# Replacements in a minibinder against an Algoriphagus outer membrane protein

The target is an outer membrane protein beta-barrel domain-containing protein from Algoriphagus.

Target sequence: MSLKTTILLSFALFFYLNSIAQEKAYFNQTELGFLYGKGSEQWDGRKEHRIDVSLITFHGIRLTKNQVIGFSTGLDQYEELSIIPLALGWRGFLGQEGKPKVFAGLDFGGGSALLEKKEENEWSKSWYEGGYLVSPSLGASFPAKKGKSALTISFAYKRQQISQFVGTFLPPGSTSVPNDLLPPGYSTLTETNFLFRSFVFRAGLMF

Starting binder sequence: SPPVLLYRYEGRNIIIVIRAVQHAPGYYIVIIEIDERDGDPDDINSFIRTYILLTKDELEEFIRRLNQ

Folding the sequences together gives this model.
């Protein structure tokens, strides 16, 4: 069986299972909120507090009536940086059907800096890359009196790694030598890694 | 071959490590890492890491200046 055929069958199986699950087991939670933490270092070496915006949508499959596994994506701001989170997640609920419940969650994965502009001139290039993401959370859900929706509120801790890269090019006419440390065409590469730690308050809807 | 340690500084909140590894005959990569920690040397908070491609002569001059 070729690699292409295996990929196609896996993709088809994924969509088939999703189709069956959507009628009974599908879970969605979409929340908007704020990230509070310390920002970038200032000119005097101090770090100011930051308040940023977060939009997170979690899509999952109910493994039981109280447990969900899935993935989350959305948009997180970190000062001037826009990060698209891509994380696997779990949600666990405790409480009676039709009444307010408490829940816990855990998300882990990474972020993408796809929306951030790369800057290039004749001698250098700079860009951003997202790194790892870990976010435990706690919250409450409040069922609507009609329908299947519920209001949610969440409090989370989020760790998001983000890197800035600045590379300088080799002089014109130079021969690049492949290696694992420097990309081809660069004489230097500097990575500056930031770990953004945030307390997160979110509110939204689940279905 | 494994990278060779050229310099190490360990402070309370900062660690600086400089290594070199041979990339090809006559060419080396110097790796400079500056780590910020929250008082625990095993808890890295952020870092800056620079890779620099140097010729052998440039590396020898770098080492000479580093030891001044």
């Amino acid at each position: 069986m070729s690699l292409k055929t295996t990929i196609l069958l896996s993709f088809a199986l994924f969509f088939y299972l999703n189709s069956i699950a959507q009628e009974k087991a599908y879970f969605n939670q979409t929340e908007l909120g704020f990230l509070y933490g310390k920002g970038s270092e200032q000119w005097d070496g101090r770090k100011e507090h930051r308040i940023d915006v977060s939009l997170i949508t979690f899509h999952g499959i109910r493994l039981t009536k109280n447990q969900v596994i899935g993935f989350s994506t959305g948009l997180d701001q970190y000062e001037e940086l826009s990060i698209i989170p891509l994380a696997l997640g779990w949600r666990g609920f405790l409480g009676q059907e039709g009444k307010p419940k408490v829940f816990a969650g855990l998300d882990f994965g990474g972020g993408s800096a796809l929306l951030e502009k790369k800057e290039e001139n004749e001698w250098s290039k700079s860009w951003y890359e997202g790194g790892y993401l870990v976010s435990p959370s706690l919250g409450a859900s409040f069922p609507a009196k009609k329908g299947k929706s519920a209001l949610t509120i969440s409090f989370a801790y989020k760790r998001q790694q983000i890197s800035q890269f600045v590379g300088t090019f080799l002089p014109p006419g130079s021969t690049s030598v492949p290696n694992d440390l420097l990309p081809p065409g660069y004489s230097t590469l500097t990575e500056t890694n930031f770990l953004f730690r945030s307390f997160v308050f979110r509110a939204g809807l689940m279905f | 071959s494994p990278p060779v340690l050229l310099y190490r500084y360990e402070g309370r909140n900062i660690i600086i490590v400089i290594r070199a590894v041979q990339h090809a005959p006559g060419y080396y990569i110097v790796i400079i890492e500056i780590d910020e920690r929250d008082g625990d040397p095993d808890d890295i908070n952020s870092f800056i890491r620079t890779y620099i491609l140097l010729t052998k002569d440039e590396l020898e001059e770098f080492i000479r200046r580093l030891n001044q």

All structures and binding changes described here are computed predictions, not measurements.

## 1. Asp43→Gly and Asn45→Glu

Binder loop residue Asp43 has no steady target contact, while Asn45, in strand 4, hydrogen-bonds to target Arg197. The candidate is predicted to bind more tightly and becomes the working design. The Gly43 backbone bonds to target Arg197, and Glu45 forms a salt bridge with that arginine and pairs backbones with target Leu195. Glycine's flexibility may help this pairing, but neither replacement is tested alone.

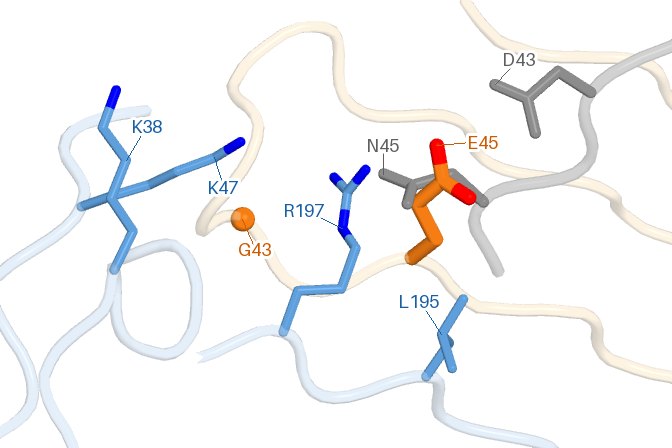
Asp43→Gly and Asn45→Glu near target Leu195 and Arg197, with old side chains gray, new ones orange and target residues blue. Here and below, any dashes link polar atoms that lie close in one sampled model; only those that persist from model to model count as bonds in the text.

## 2. Asp38→Glu and Ile44→His

In the binder loop, Asp38 forms salt bridges with target Lys47 and Arg197, and Ile44 rests against target Gly39, Phe194 and Phe196. The modelled interface deteriorates, so the working design stands. Glu38 makes no lasting contact. His44 gains a backbone bond to target Leu195 but packs only against Phe196. The longer acid may fit poorly, or histidine may suit the aromatic patch less well.

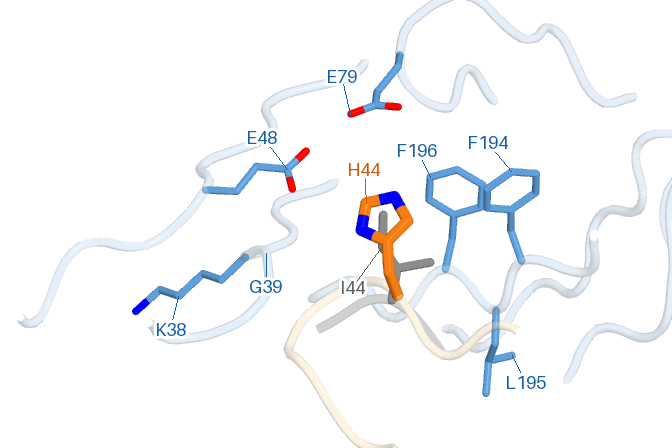
Ile44→His with target Gly39, Phe194, Leu195 and Phe196.

## 3. Ser46→Thr and Phe47→Tyr

On binder strand 4, Ser46 grazes target Asn193 and Phe194, and Phe47 pairs backbones with Asn193. This candidate comes out ahead in the prediction, and both replacements are carried forward. Thr46 packs against target Phe194, plausibly through its added methyl group, while Tyr47 adds packing and hydrogen bonding at target Asn193. Either could account for the gain.

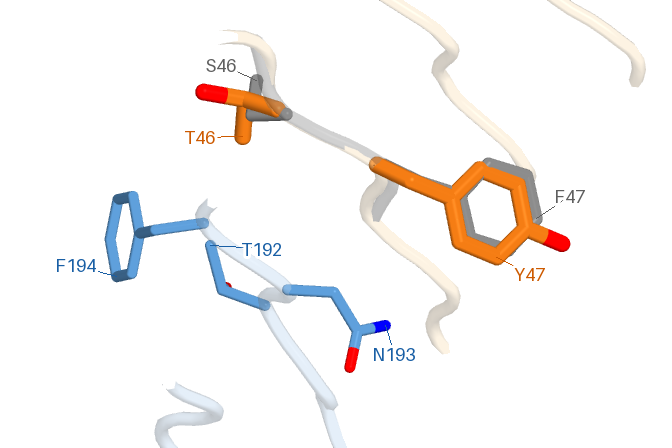
Ser46→Thr and Phe47→Tyr with target Thr192, Asn193 and Phe194.

## 4. Glu45→Arg, Thr50→Ile and Ile52→Gly

Along binder strand 4, Glu45 engages target Leu195 and Arg197, Thr50 hydrogen-bonds to target Thr190, and Ile52 lies against target Thr188. The set is expected to reduce affinity and is dropped. Arg45 shifts to target Thr192 and Phe194, perhaps repelled by Arg197. Ile50 still packs but lacks the hydrogen-bonding hydroxyl, and Gly52 scarcely reaches the target.

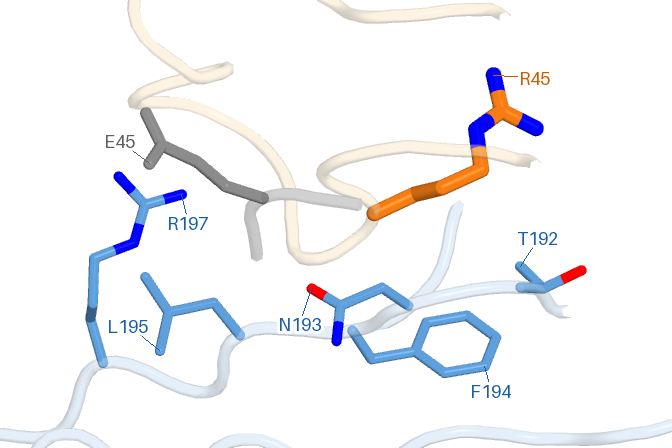
Glu45→Arg with target Thr192, Phe194, Leu195 and Arg197.

## 5. Asp40→Leu and Thr46→Val

Binder loop residue Asp40 forms a salt bridge with target Lys38, and Thr46 contacts target Phe194. Predicted binding is essentially unchanged, and the working design stays. Leu40 loses the charge pair but still lies against Lys38, while Val46 keeps the Phe194 contact. Packing may matter more than polarity at these positions.

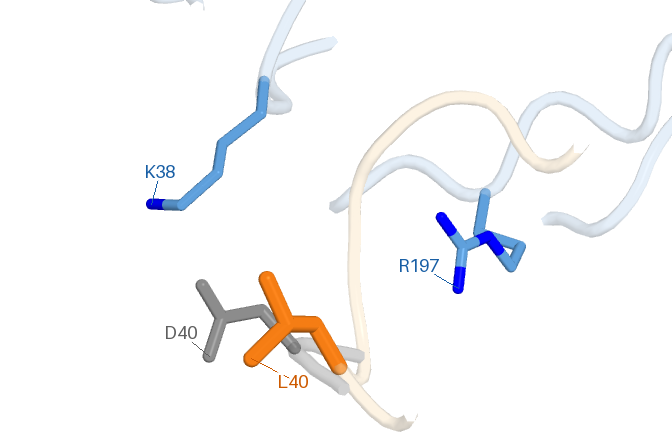
Asp40→Leu with target Lys38 and Arg197.

## 6. Asp42→Gln and Ile48→Asn

Binder loop residue Asp42 touches target Gly37 and Phe199 and pairs backbones with Lys38; Ile48, in strand 4, meets target Thr192. The candidate is predicted to bind more weakly and is set aside. Gln42 preserves the old contacts, and Asn48 trades packing for a hydrogen bond to Thr192. Lost negative charge near basic target residues could contribute, but the contacts give no clear cause.

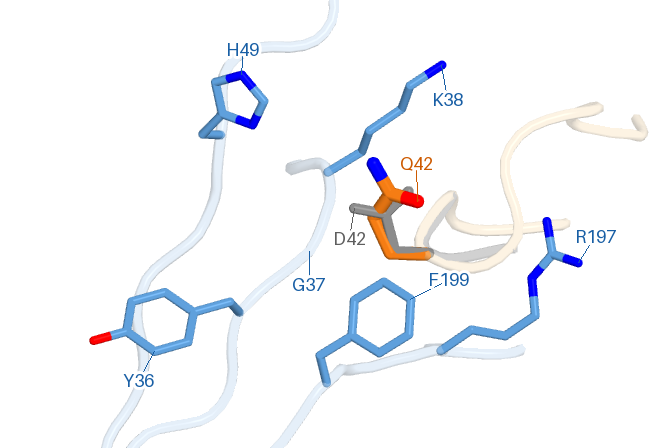
Asp42→Gln with target Gly37, Lys38 and Phe199.

## 7. Gly43→Glu, Ile44→Leu and Tyr51→Val

Binder Gly43 bonds to target Arg197, Ile44 covers target Gly39, Phe194 and Phe196, and Tyr51, in strand 4, rests on target Leu181 and Leu182. The modelled interface deteriorates sharply, and nothing is kept. Glu43 gains a salt bridge with target Lys47 but approaches the like-charged Glu41. Leu44 loses Gly39, and the smaller Val51 retains its partners. Charge repulsion and a stiffer loop are possible causes.

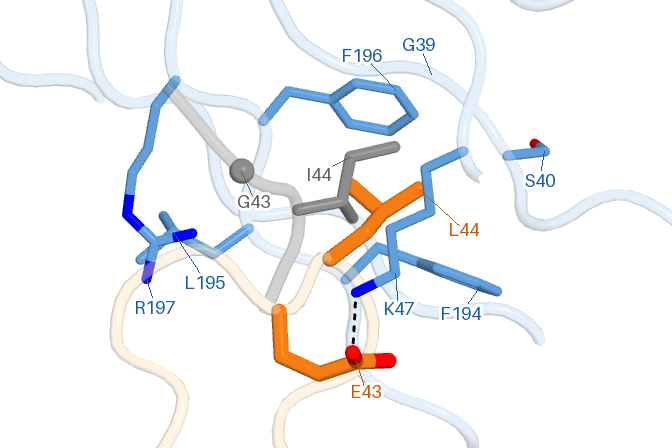
Gly43→Glu and Ile44→Leu with target Lys47, Phe194, Phe196 and Arg197.

## 8. His23→Val and Glu36→Asn

His23, in binder strand 2, bonds to the backbone of target Val177 and touches Val177 and Asn179; Glu36, in strand 3, sits near target Glu41. The candidate comes out level in the prediction and is not adopted. Val23 keeps only Asn179, Asn36 has no stable contact, and binder Leu53 now reaches Val177. Small losses and gains may cancel.

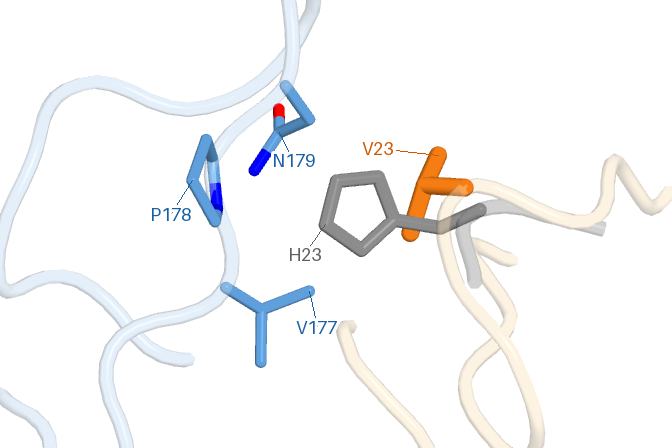
His23→Val with target Val177, Pro178 and Asn179.

## 9. Glu45→Phe and Ile52→Thr

Binder Glu45 bonds to target Leu195 and Arg197, and Ile52 packs against target Thr188. The candidate is predicted to bind far more weakly and is discarded. Phe45 touches only target Thr192, and Thr52 merely brushes the surface. As in candidate 4, losing the Leu195 and Arg197 bonds is a plausible cause, although both candidates also lose packing at binder position 52.

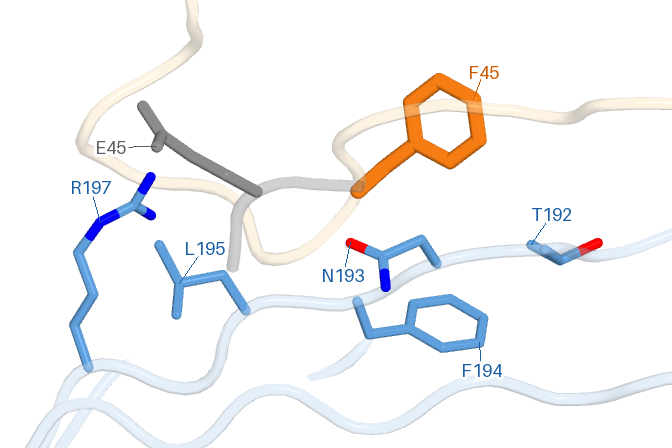
Glu45→Phe with target Thr192, Leu195 and Arg197.

## 10. Ile44→Val and Glu45→Asp

Binder Ile44 lies on target Gly39, Phe194 and Phe196, and Glu45 holds target Leu195 and Arg197. Little change in affinity is expected, so the working design remains. Val44 keeps both phenylalanines and picks up target Lys47, while Asp45 retains the backbone pairing and salt bridge. These shorter side chains apparently preserve the relevant chemistry.

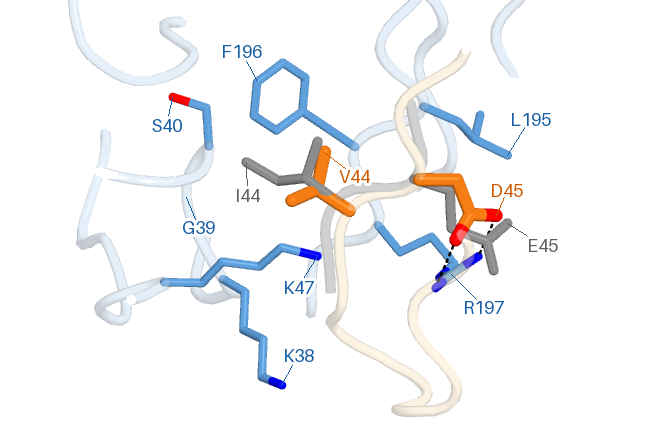
Ile44→Val and Glu45→Asp with target Lys47, Leu195, Phe196 and Arg197.

## 11. Arg49→Ala, Ile52→Tyr and Leu53→Ser

In binder strand 4, Arg49 pairs backbones with target Glu191, Ile52 touches target Thr188, and Leu53 both pairs with and packs against target Ser187. The candidate comes out far behind in the prediction and is dropped. Ala49 and Tyr52 keep their contacts, but Ser53 loses its pairing and packing, and binder Tyr51 leaves target Leu182. The strand's end may be fraying, though no replacement is isolated.

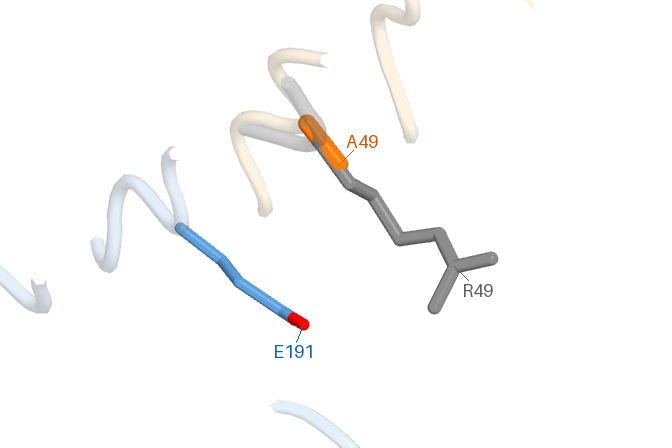
Arg49→Ala with target Glu191.

## 12. Asp38→Ser, Glu45→Asp and Ile48→Thr

Binder Asp38 forms salt bridges with target Lys38 and Lys47, Glu45 engages target Leu195 and Arg197, and Ile48 meets target Thr192. The modelled interface holds about steady, and the working design is unchanged. Ser38 and Thr48 make only glancing contact, whereas Asp45 keeps its bonds to both partners. The lost contacts seem dispensable in this combination.

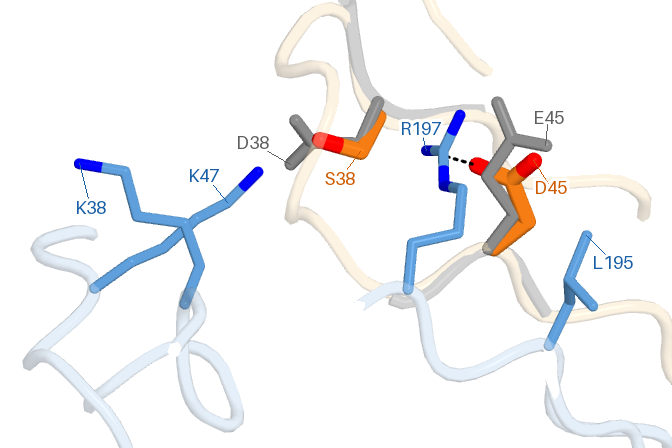
Asp38→Ser and Glu45→Asp with target Lys38, Lys47, Leu195 and Arg197.

## 13. Asp38→Ser and Tyr47→Phe

Binder Asp38 pairs its charge with target Lys38 and Lys47, and Tyr47 packs and hydrogen-bonds at target Asn193. Together the replacements are expected to reduce affinity greatly, and neither is retained. Ser38 keeps only a backbone bond to target Arg197, and Phe47 only its backbone pairing. Since Ser38 is tolerated in candidate 12, weakening both sites at once may be what matters.

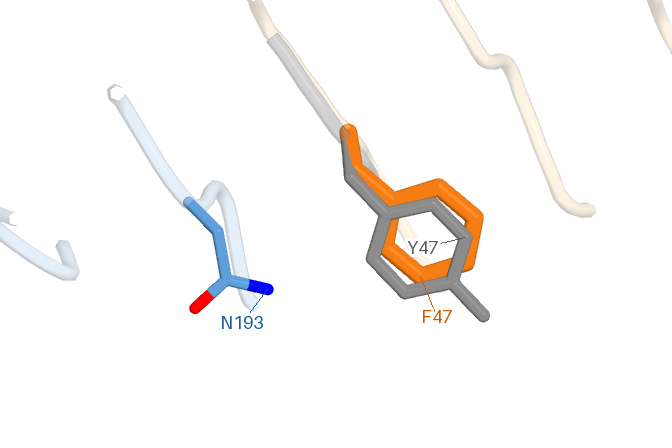
Tyr47→Phe with target Asn193.

## 14. Ile44→Met and Tyr51→Met

Binder Ile44 occupies the target patch around Phe194 and Phe196, and Tyr51 the one at Leu181 and Leu182. The candidate is predicted to bind more weakly and is not kept. Met44 additionally reaches target Ser40 and Lys47, and Met51 packs against target Leu189, but binder Thr46 loses Phe194. Flexible methionines may fit less firmly despite their wider reach.

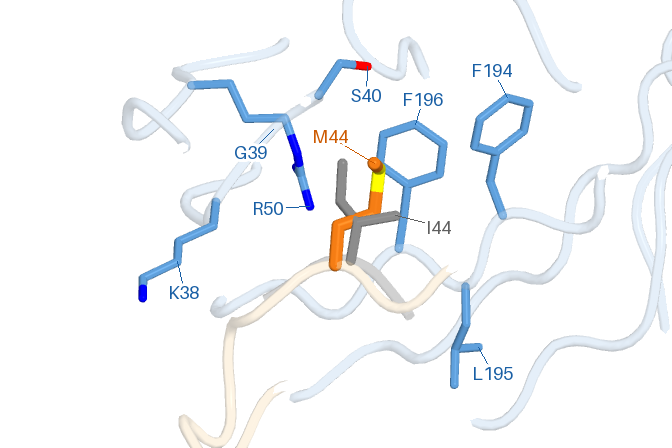
Ile44→Met with target Gly39, Ser40, Phe194 and Phe196.

## 15. His23→Val, Glu45→Asn and Tyr47→Phe

Binder His23 contacts target Val177 and Asn179, Glu45 target Leu195 and Arg197, and Tyr47 target Asn193. The modelled interface improves, and all three replacements enter the working design. Val23 touches Asn179, Asn45 pairs with Leu195 and hydrogen-bonds to Arg197, and Phe47 keeps its backbone pairing. Elsewhere, binder Asp38, Asp42 and Leu53 gain contacts with target Lys38, His49 and Val177, respectively.

The replaced residues themselves lose contacts, so they do not readily explain the gain. The contrast with candidate 13 suggests that the effect of Phe47 depends on context.

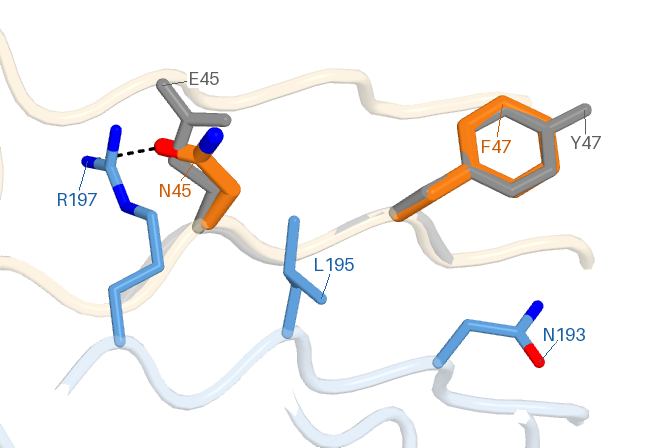
Glu45→Asn and Tyr47→Phe with target Asn193, Leu195 and Arg197.

## 16. Pro41→Trp and Thr50→Tyr

Binder loop residue Pro41 makes a backbone bond to target Tyr157, and Thr50 hydrogen-bonds to target Thr190. This candidate comes out behind in the prediction and is set aside. Trp41 keeps its bond without adding packing, and Tyr50 touches Thr190 without bonding to it. Loss of that hydrogen bond, as in candidate 4, or of proline's rigidity may be responsible.

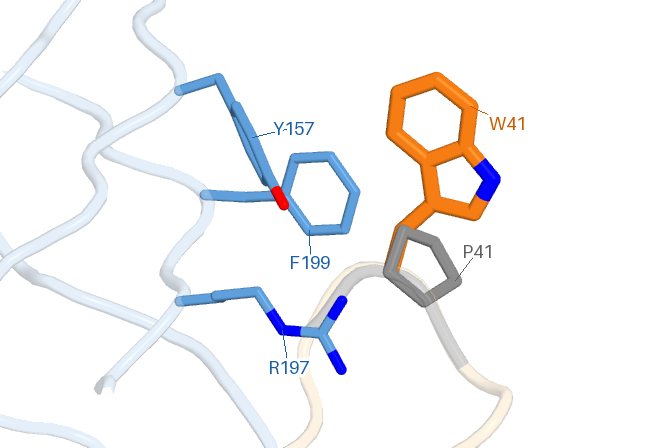
Pro41→Trp with target Tyr157, Arg197 and Phe199.

## Final design and target preferences

Candidate 15 is the best overall and is predicted to bind far more tightly than the start. It carries His23→Val, Asp43→Gly and Ser46→Thr, with positions 45 and 47 back at their starting residues.

Final binder sequence: SPPVLLYRYEGRNIIIVIRAVQVAPGYYIVIIEIDERDGDPDGINTFIRTYILLTKDELEEFIRRLNQ

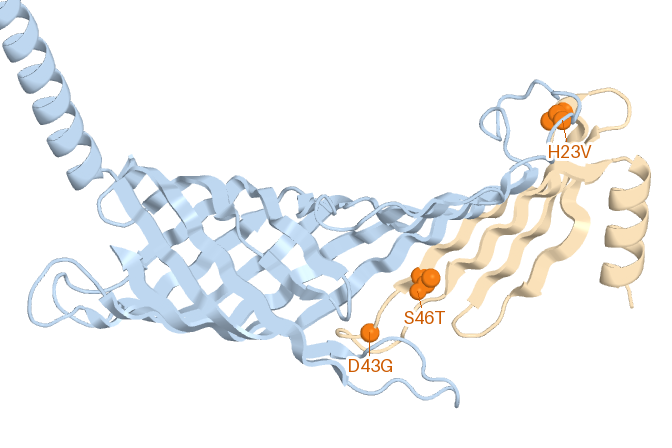
The final complex, with the target pale blue, the binder pale orange and side chains that differ from the start as orange spheres.

The predictions favor a binder strand whose positions 45, 47, 49, 51 and 53 pair backbones with target Leu195, Asn193, Glu191, Leu189 and Ser187. Binder position 45 suits Asn, Asp or Glu, each able to bond to target Arg197. Along the strand, the favored side chains are a beta-branched residue at 46, Thr at 50 for hydrogen bonding, Tyr at 51 against target Leu181 and Leu182, and aliphatic residues at 52 and 53. In the preceding loop, they are Gly at 43, Ile or Val at 44 against target Phe194 and Phe196, and aspartates near target Lys38 and Lys47, though not every charge is needed.

The predictions disfavor Arg or Phe at binder position 45, an acid at 43, His, Leu or Met at 44, and replacements that loosen the strand's end. Because every candidate combines replacements, these preferences for individual positions remain inferences.